The nanobody covers one face of cysteine proteinase inhibitor 4 from Striga, a surface formed by several strands, part of a helix and an adjoining loop. Structures are modelled, and each verdict on whether binding rises, falls or holds comes from computation, not measurement.

Target, possibly one domain of the protein: MTLSSGYFLSMLFSILLTTLVLTEGYNRDMKNLTNPNDPNVLTVAKFAVTKYNMIARQKLNFLTVIKAHKEVLSGMLTVYQLIMTAKNNDSFNPETYYACVRSKARLKNPTLESFF

Starting nanobody: DVQLQESGGGSVQAGGSLTLSCTASGLTYRIQAMGWYRQAPGKERELIATIRSSGGTLYKDSVQGRFIITRDNTGDNTKSTVTLQMNRLKPEDTAVYYCNTNNKYTFERTWGQGTRVTVSS

Co-folded model of the target and the binder:
Amino acid sequence: MTLSSGYFLSMLFSILLTTLVLTEGYNRDMKNLTNPNDPNVLTVAKFAVTKYNMIARQKLNFLTVIKAHKEVLSGMLTVYQLIMTAKNNDSFNPETYYACVRSKARLKNPTLESFF
Amino acid sequence: DVQLQESGGGSVQAGGSLTLSCTASGLTYRIQAMGWYRQAPGKERELIATIRSSGGTLYKDSVQGRFIITRDNTGDNTKSTVTLQMNRLKPEDTAVYYCNTNNKYTFERTWGQGTRVTVSS
């Protein structure tokens, strides 16, 4: 039930403002996306698989990076998030994995935060 | 959006056991995997265990055989619950334990608020 034109316009303004806020969040996320084939991204991906294999006593073989996200938290810290594929020798098909790696500038002292 | 609720922390003597629980609610179909981290005072947060939506599990070497991560397949379809059974606890297991997951469609990271585990000598 529409009570008045004022209610309709107020609802439209609220929807528009919500859309603008979501669009700004989306644009910020797209700003941090990076080339999956960038040499630094590939280095981070291989580090993640190697570290994961050590922690979990697994033998995953890195294959490709599907999607990469890079964020600089301070002048000294960088966080990489990756969606990648890897294959265990015992499996028939590659699987998709998520990895989060924190490092200092120029990939110094990398640490594996997450691997799923 | 996914929201995480952790529970089950507390204090125990060395050799004891605790069970941690993490319940994800909201848009849980977006979850790629759920995991547990811990952070001791003055140390970096470290990966302890993960369980994939496909059921595969992964453990840090130092907890292998002592910690067991499982998924609850019962109850409410709108929630996803994982548990971490921690056995033969040692003083070095003392930390704040955090549940973590990522959205399989975005790089958004979701962390629980943490639950404290203290293991006395």

Numbering is sequential along each chain, not an antibody scheme. Each mutant is made from, and compared with, the best design so far, called the template. The first template has no reliable pose on the target.

## Mutant 1

Here Gln32→Trp and Ala33→Trp, both in CDR1, lower predicted binding. Neither version docks convincingly, so contacts cannot explain the decline. Both mutations are dropped.

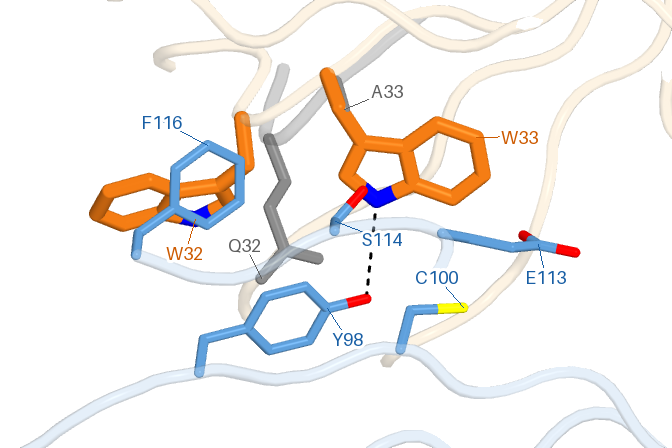
Gln32→Trp and Ala33→Trp near target Tyr98 and Phe116, with the old binder overlaid on the new pose, old side chains gray, new ones orange and target residues blue. The close-ups each come from a single predicted structure, whose polar contacts are dashed; the text follows the consensus of the predictions, so the two can differ.

## Mutant 2

Tyr59→Lys in CDR2 with Asn102→Asp in CDR3 makes predicted binding stronger. A credible pose appears, in which Asp102 packs against and hydrogen-bonds to target Tyr98, while Lys59 only grazes target Ile55. A carboxylate suits a tyrosine hydroxyl, making Asp102 the likelier contributor, though neither mutation is tested alone. Both enter the template.

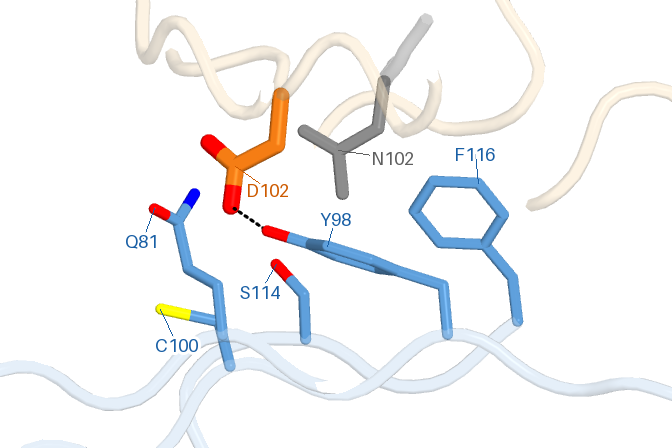
Asn102→Asp beside target Tyr98, Ser114 and Phe116.

## Mutant 3

My read on Arg109→Trp in CDR3 is a large loss in predicted affinity. The arginine lies against target Gln81 and Cys100 and forms a salt bridge with Glu113; with tryptophan, no dependable pose remains. A rigid, neutral ring probably fits poorly where a flexible, charged chain lay. Arg109 stays.

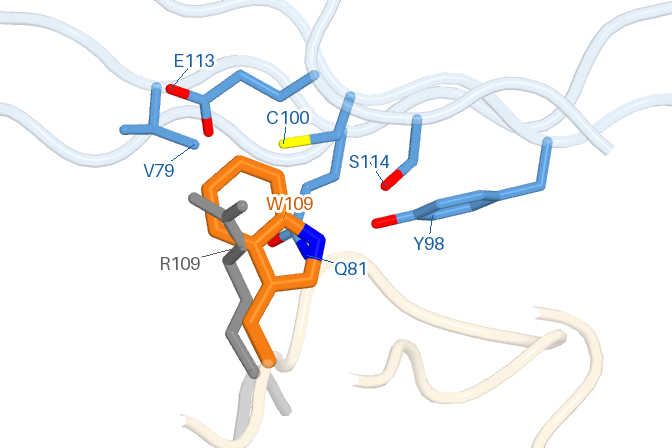
Arg109→Trp overlaid on the template's pose, near target Gln81, Cys100 and Glu113.

## Mutant 4

For Tyr105→Arg in CDR3, computed affinity is about level with the template. Tyrosine only brushes target Lys67, and arginine hydrogen-bonds to it through its own backbone. Neither side chain seems to contribute much, and Tyr105 stays.

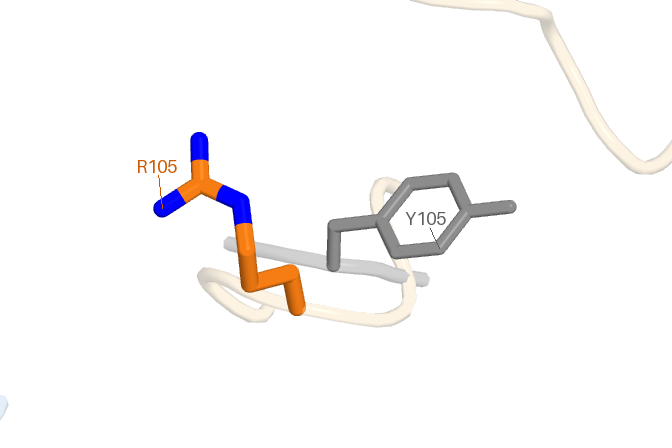
Tyr105→Arg, with no target residue near enough to be drawn.

## Mutant 5

Gln32→Glu in CDR1 with Phe107→Trp in CDR3 gives a better predicted binder. Position 32 has no stable contact either way. Both rings at 107 rest on target Lys67, His69, Gln81, Ile83 and Tyr98, with a hydrogen bond from the binder's backbone to Gln81. The larger indole may cover this patch more fully, but the unchanged partners cannot settle which mutation helps. Both are carried forward.

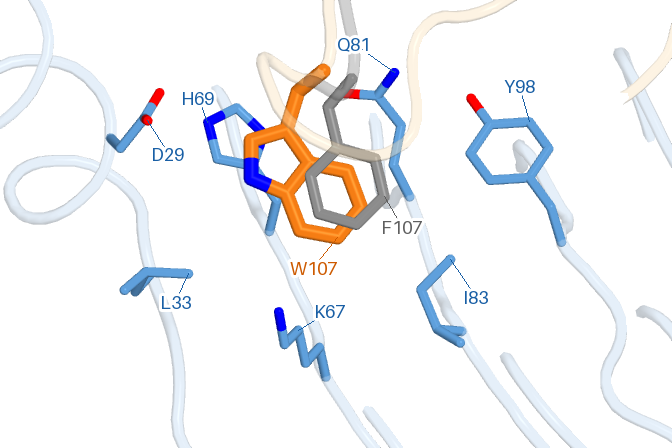
Phe107→Trp among target Lys67, His69, Gln81, Ile83 and Tyr98.

## Mutant 6

In the modelled complex, Leu58→Phe in CDR2 with Arg109→Lys in CDR3 binds less favorably than the template. The nanobody docks differently: position 58 leaves target Tyr52 for the patch that Trp107 occupied. Lys109 lacks arginine's salt bridge to target Glu113 and only skims Thr96, Tyr97 and Phe116. Either mutation could drive the rearrangement, and neither is kept.

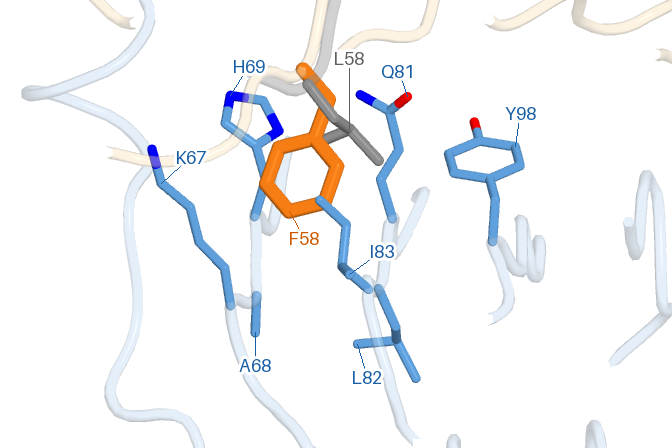
Leu58→Phe near target His69, Ile83 and Tyr98, with the old binder overlaid on the new pose.

## Mutant 7

Here Asp102→Gln and Trp107→Phe sharply lower predicted binding, leaving no reliable pose. In the template, Asp102 hydrogen-bonds to target Tyr98 and Ser114 and packs against Tyr98 and Phe116. Longer, neutral glutamine may be unable to bridge those residues, although the ring at 107 also shrinks. The template stands.

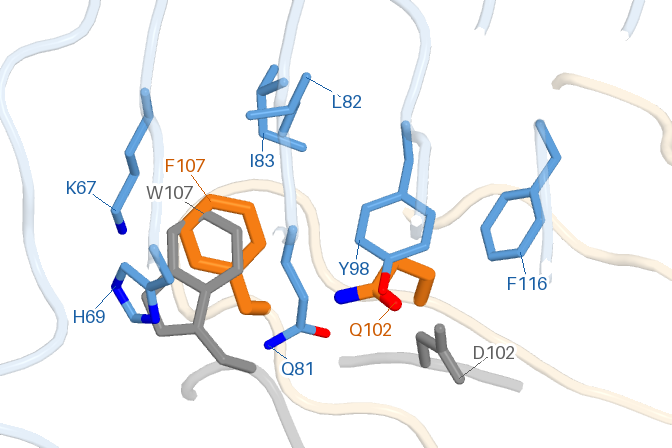
Asp102→Gln and Trp107→Phe near target Gln81, Ile83, Tyr98 and Phe116.

## Mutant 8

Asp102→Met with Trp107→Phe makes predicted binding much weaker. Again the model cannot place the nanobody with confidence. Methionine is a poor substitute for aspartate's hydrogen-bonding oxygens, and since an earlier template docks with Phe107, position 102 is the stronger suspect. Both mutations are discarded.

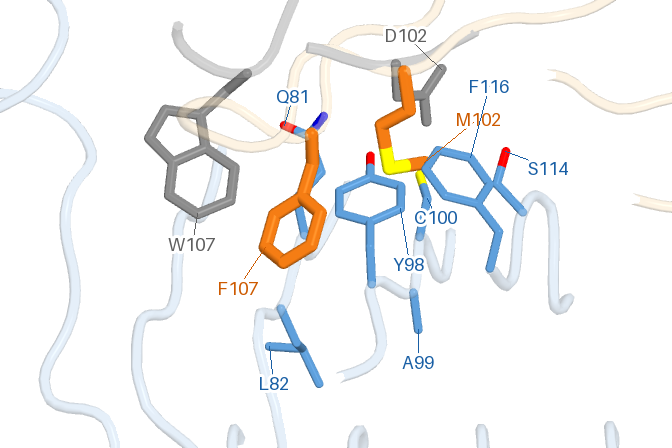
Asp102→Met and Trp107→Phe overlaid on the template's pose, near target Tyr98, Ser114 and Phe116.

## Mutant 9

I read Lys59→Tyr with Trp107→Phe as a loss in predicted affinity. Position 59 gives up a faint contact with target Ala56, while Phe107 keeps tryptophan's partners. The pose shifts, adding packing elsewhere but separating binder Tyr37, Thr50 and Arg52 from target Ser114, Phe116 and Thr96, respectively. This milder decline, with Asp102 intact, suggests that replacing aspartate did much of the damage in mutants 7 and 8. The template is unchanged.

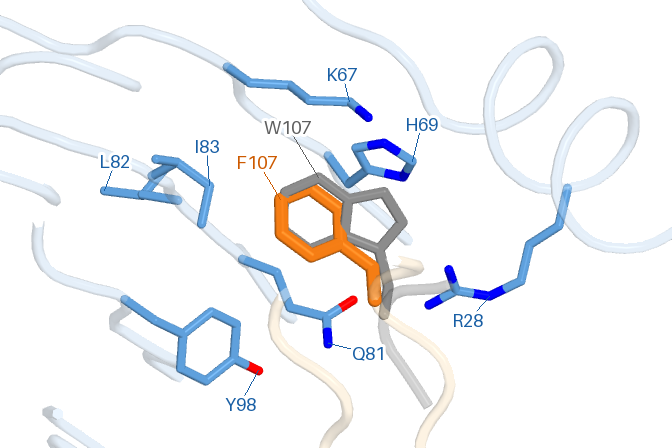
Trp107→Phe among target Lys67, His69, Gln81, Ile83 and Tyr98.

## Mutant 10

For Lys104→Trp in CDR3, computed affinity improves greatly on the template. Lysine packs only against target Ile83; tryptophan also reaches Tyr97, Tyr98 and Phe116. A broad ring plausibly suits this aromatic cluster better than a charged chain.

Elsewhere, binder Arg45 takes over the salt bridge to target Glu113 from Arg109, Leu47 meets target Phe115, and Arg52 bonds to the backbone of target Phe116. Binder Asn100 loses its bond to target Ser114. Trp104 joins the template.

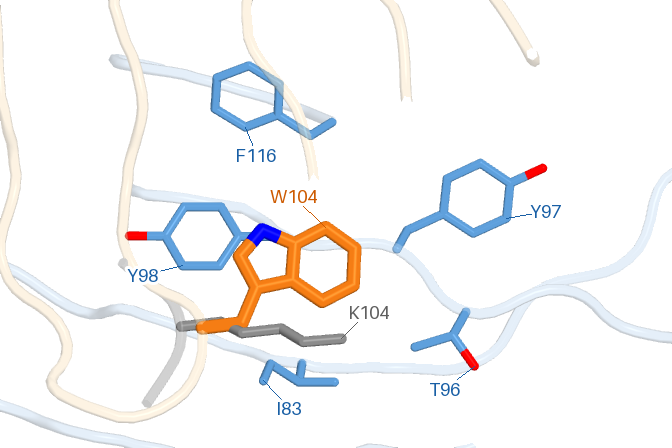
Lys104→Trp beside target Ile83, Tyr97, Tyr98 and Phe116.

## Mutant 11

Gly35→Phe in CDR1 with Asp102→Asn gives a far worse predicted binder, with no trustworthy pose. Gly35 just reaches target Phe116, so a ring there may crowd the interface. Asparagine keeps aspartate's size but lacks its charge, possibly weakening the bonds to target Tyr98 and Ser114. The effects cannot be separated, and neither mutation is kept.

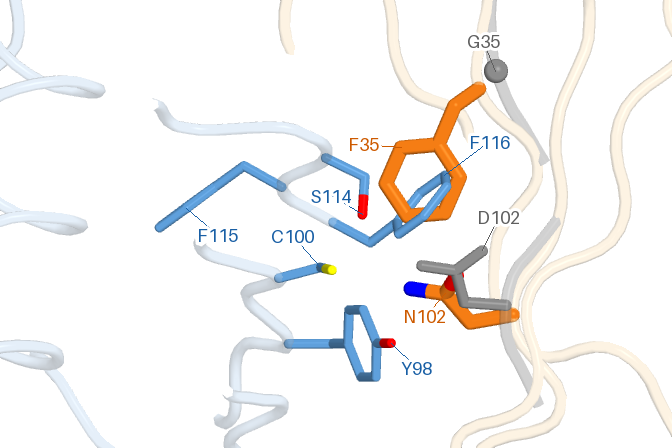
Gly35→Phe and Asp102→Asn overlaid on the template's pose, near target Tyr98, Ser114 and Phe116.

## Mutant 12

In modelling, Ala33→Leu in CDR1 with Asp102→Gly binds far less favorably than the template. Docking again becomes uncertain. Ala33 already sits against target Phe116, perhaps leaving little room for leucine, and glycine removes the hydrogen-bonding side chain at 102 altogether. The template stands.

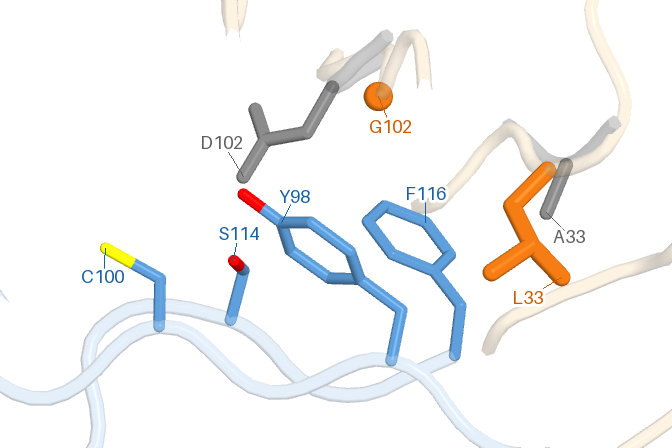
Ala33→Leu and Asp102→Gly overlaid on the template's pose, near target Tyr98, Ser114 and Phe116.

## Mutant 13

Here Thr50→Val in CDR2 and Asp102→Leu steeply lower predicted binding. Valine preserves threonine's contact with target Phe116. Leucine still touches target Tyr98 but loses both hydrogen bonds and the Phe116 contact. The pose shifts, breaking polar links from binder Tyr37, Arg45 and Arg52 to the target's C-terminal strand. Packing alone seems insufficient at 102, though valine may share the blame. Both are dropped.

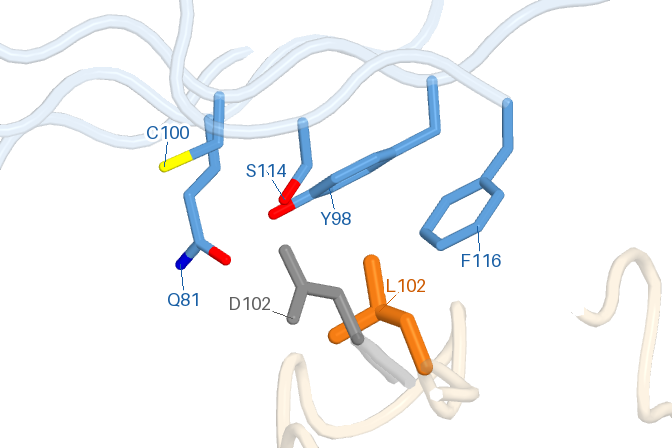
Asp102→Leu beside target Tyr98, Ser114 and Phe116.

## Mutant 14

Lys59→Met with Trp107→Ser makes predicted binding far weaker. In a shifted pose, the binder's backbone bonds to target Lys67 from position 59 and to target Gln58 from 107. All of tryptophan's packing disappears, along with contacts to target Glu113 and Phe115. Serine is probably too small for the ring's patch, but is not tested alone. Neither mutation is kept.

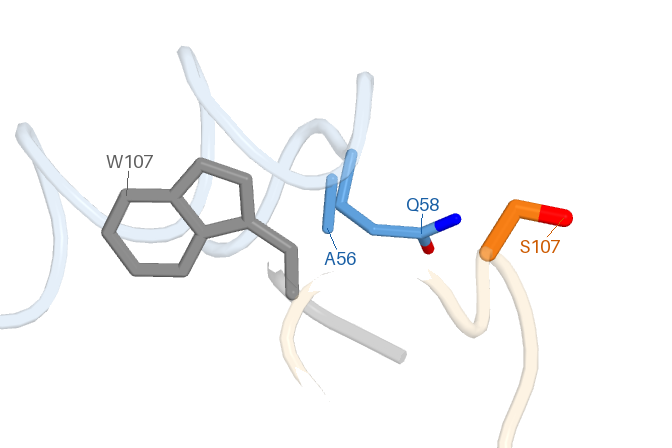
Trp107→Ser near target Ala56 and Gln58, with the old binder overlaid on the new pose.

## Mutant 15

My read on Met34→Gly in CDR1 with Thr50→Ile in CDR2 is a loss in predicted affinity. Both positions keep their contact with target Phe116, faint in the case of 34. Binder Asn100 regains its bond to target Ser114, but Leu47 and Leu58 lose their packing on the target's terminal phenylalanines. Bulkier isoleucine or a looser CDR1 might disturb that fit. The template stands.

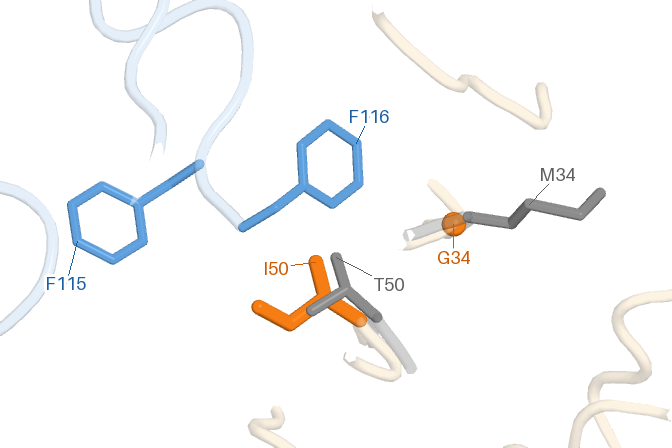
Met34→Gly and Thr50→Ile near target Phe115 and Phe116.

## Mutant 16

For Arg52→Met in CDR2, computed affinity falls far below the template. Arginine hydrogen-bonds to the backbones of target Thr96 and Phe116 and packs against Tyr97; methionine only grazes Phe116. Binder Arg109 reclaims target Glu113 from Arg45, while Leu47 and Asp61 lose packing. The guanidinium's hydrogen-bond donors appear important, and Arg52 stays.

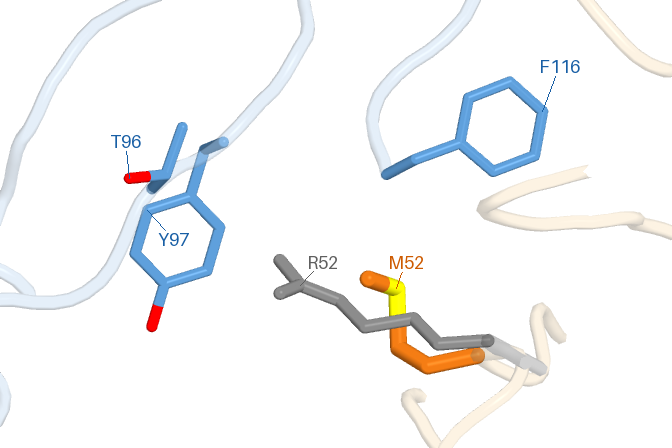
Arg52→Met beside target Thr96, Tyr97 and Phe116.

## What the predictions favor

The best design is mutant 10, carrying Gln32→Glu, Tyr59→Lys, Asn102→Asp, Lys104→Trp and Phe107→Trp. It docks confidently and is predicted to bind far better than the start.

Final nanobody: DVQLQESGGGSVQAGGSLTLSCTASGLTYRIEAMGWYRQAPGKERELIATIRSSGGTLKKDSVQGRFIITRDNTGDNTKSTVTLQMNRLKPEDTAVYYCNTDNWYTWERTWGQGTRVTVSS

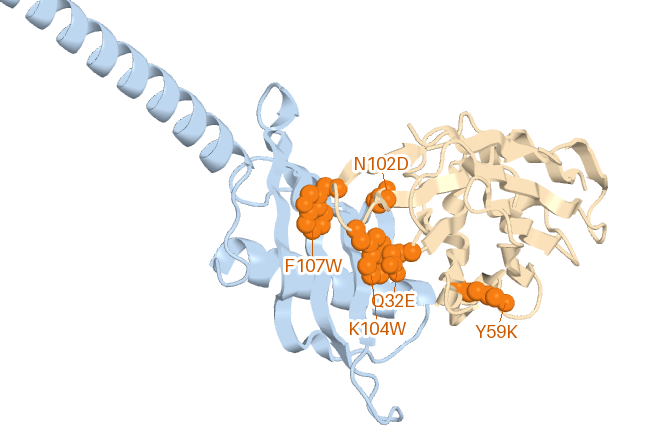
The final complex, with the target pale blue, the binder pale orange and side chains that differ from the start as orange spheres.

The predictions favor two large aromatics in CDR3: Trp104 against target Ile83, Tyr97, Tyr98 and Phe116, and Trp107 across the patch around His69 and Gln81. They also favor binder Asp102 bridging target Tyr98 and Ser114, and Arg52 bonding to the target's backbone. Support is clearest for Trp104 and Arg52, each tested alone; every replacement of Asp102 fares much worse, but always alongside another mutation.

Around these, binder Leu47 and Leu58 supply hydrophobic packing on target Phe115, while Arg45 and Asp61 pair with target Glu113 and Arg57. Arginine remains preferred at binder position 109, whereas 105 accepts tyrosine or arginine.

Avoid neutral replacements for Asp102 or Arg52, a smaller side chain at 107 and tryptophan at 109. Be wary of added bulk at binder positions 33, 35 and 50, close to target Phe116, though that caution rests only on paired mutations.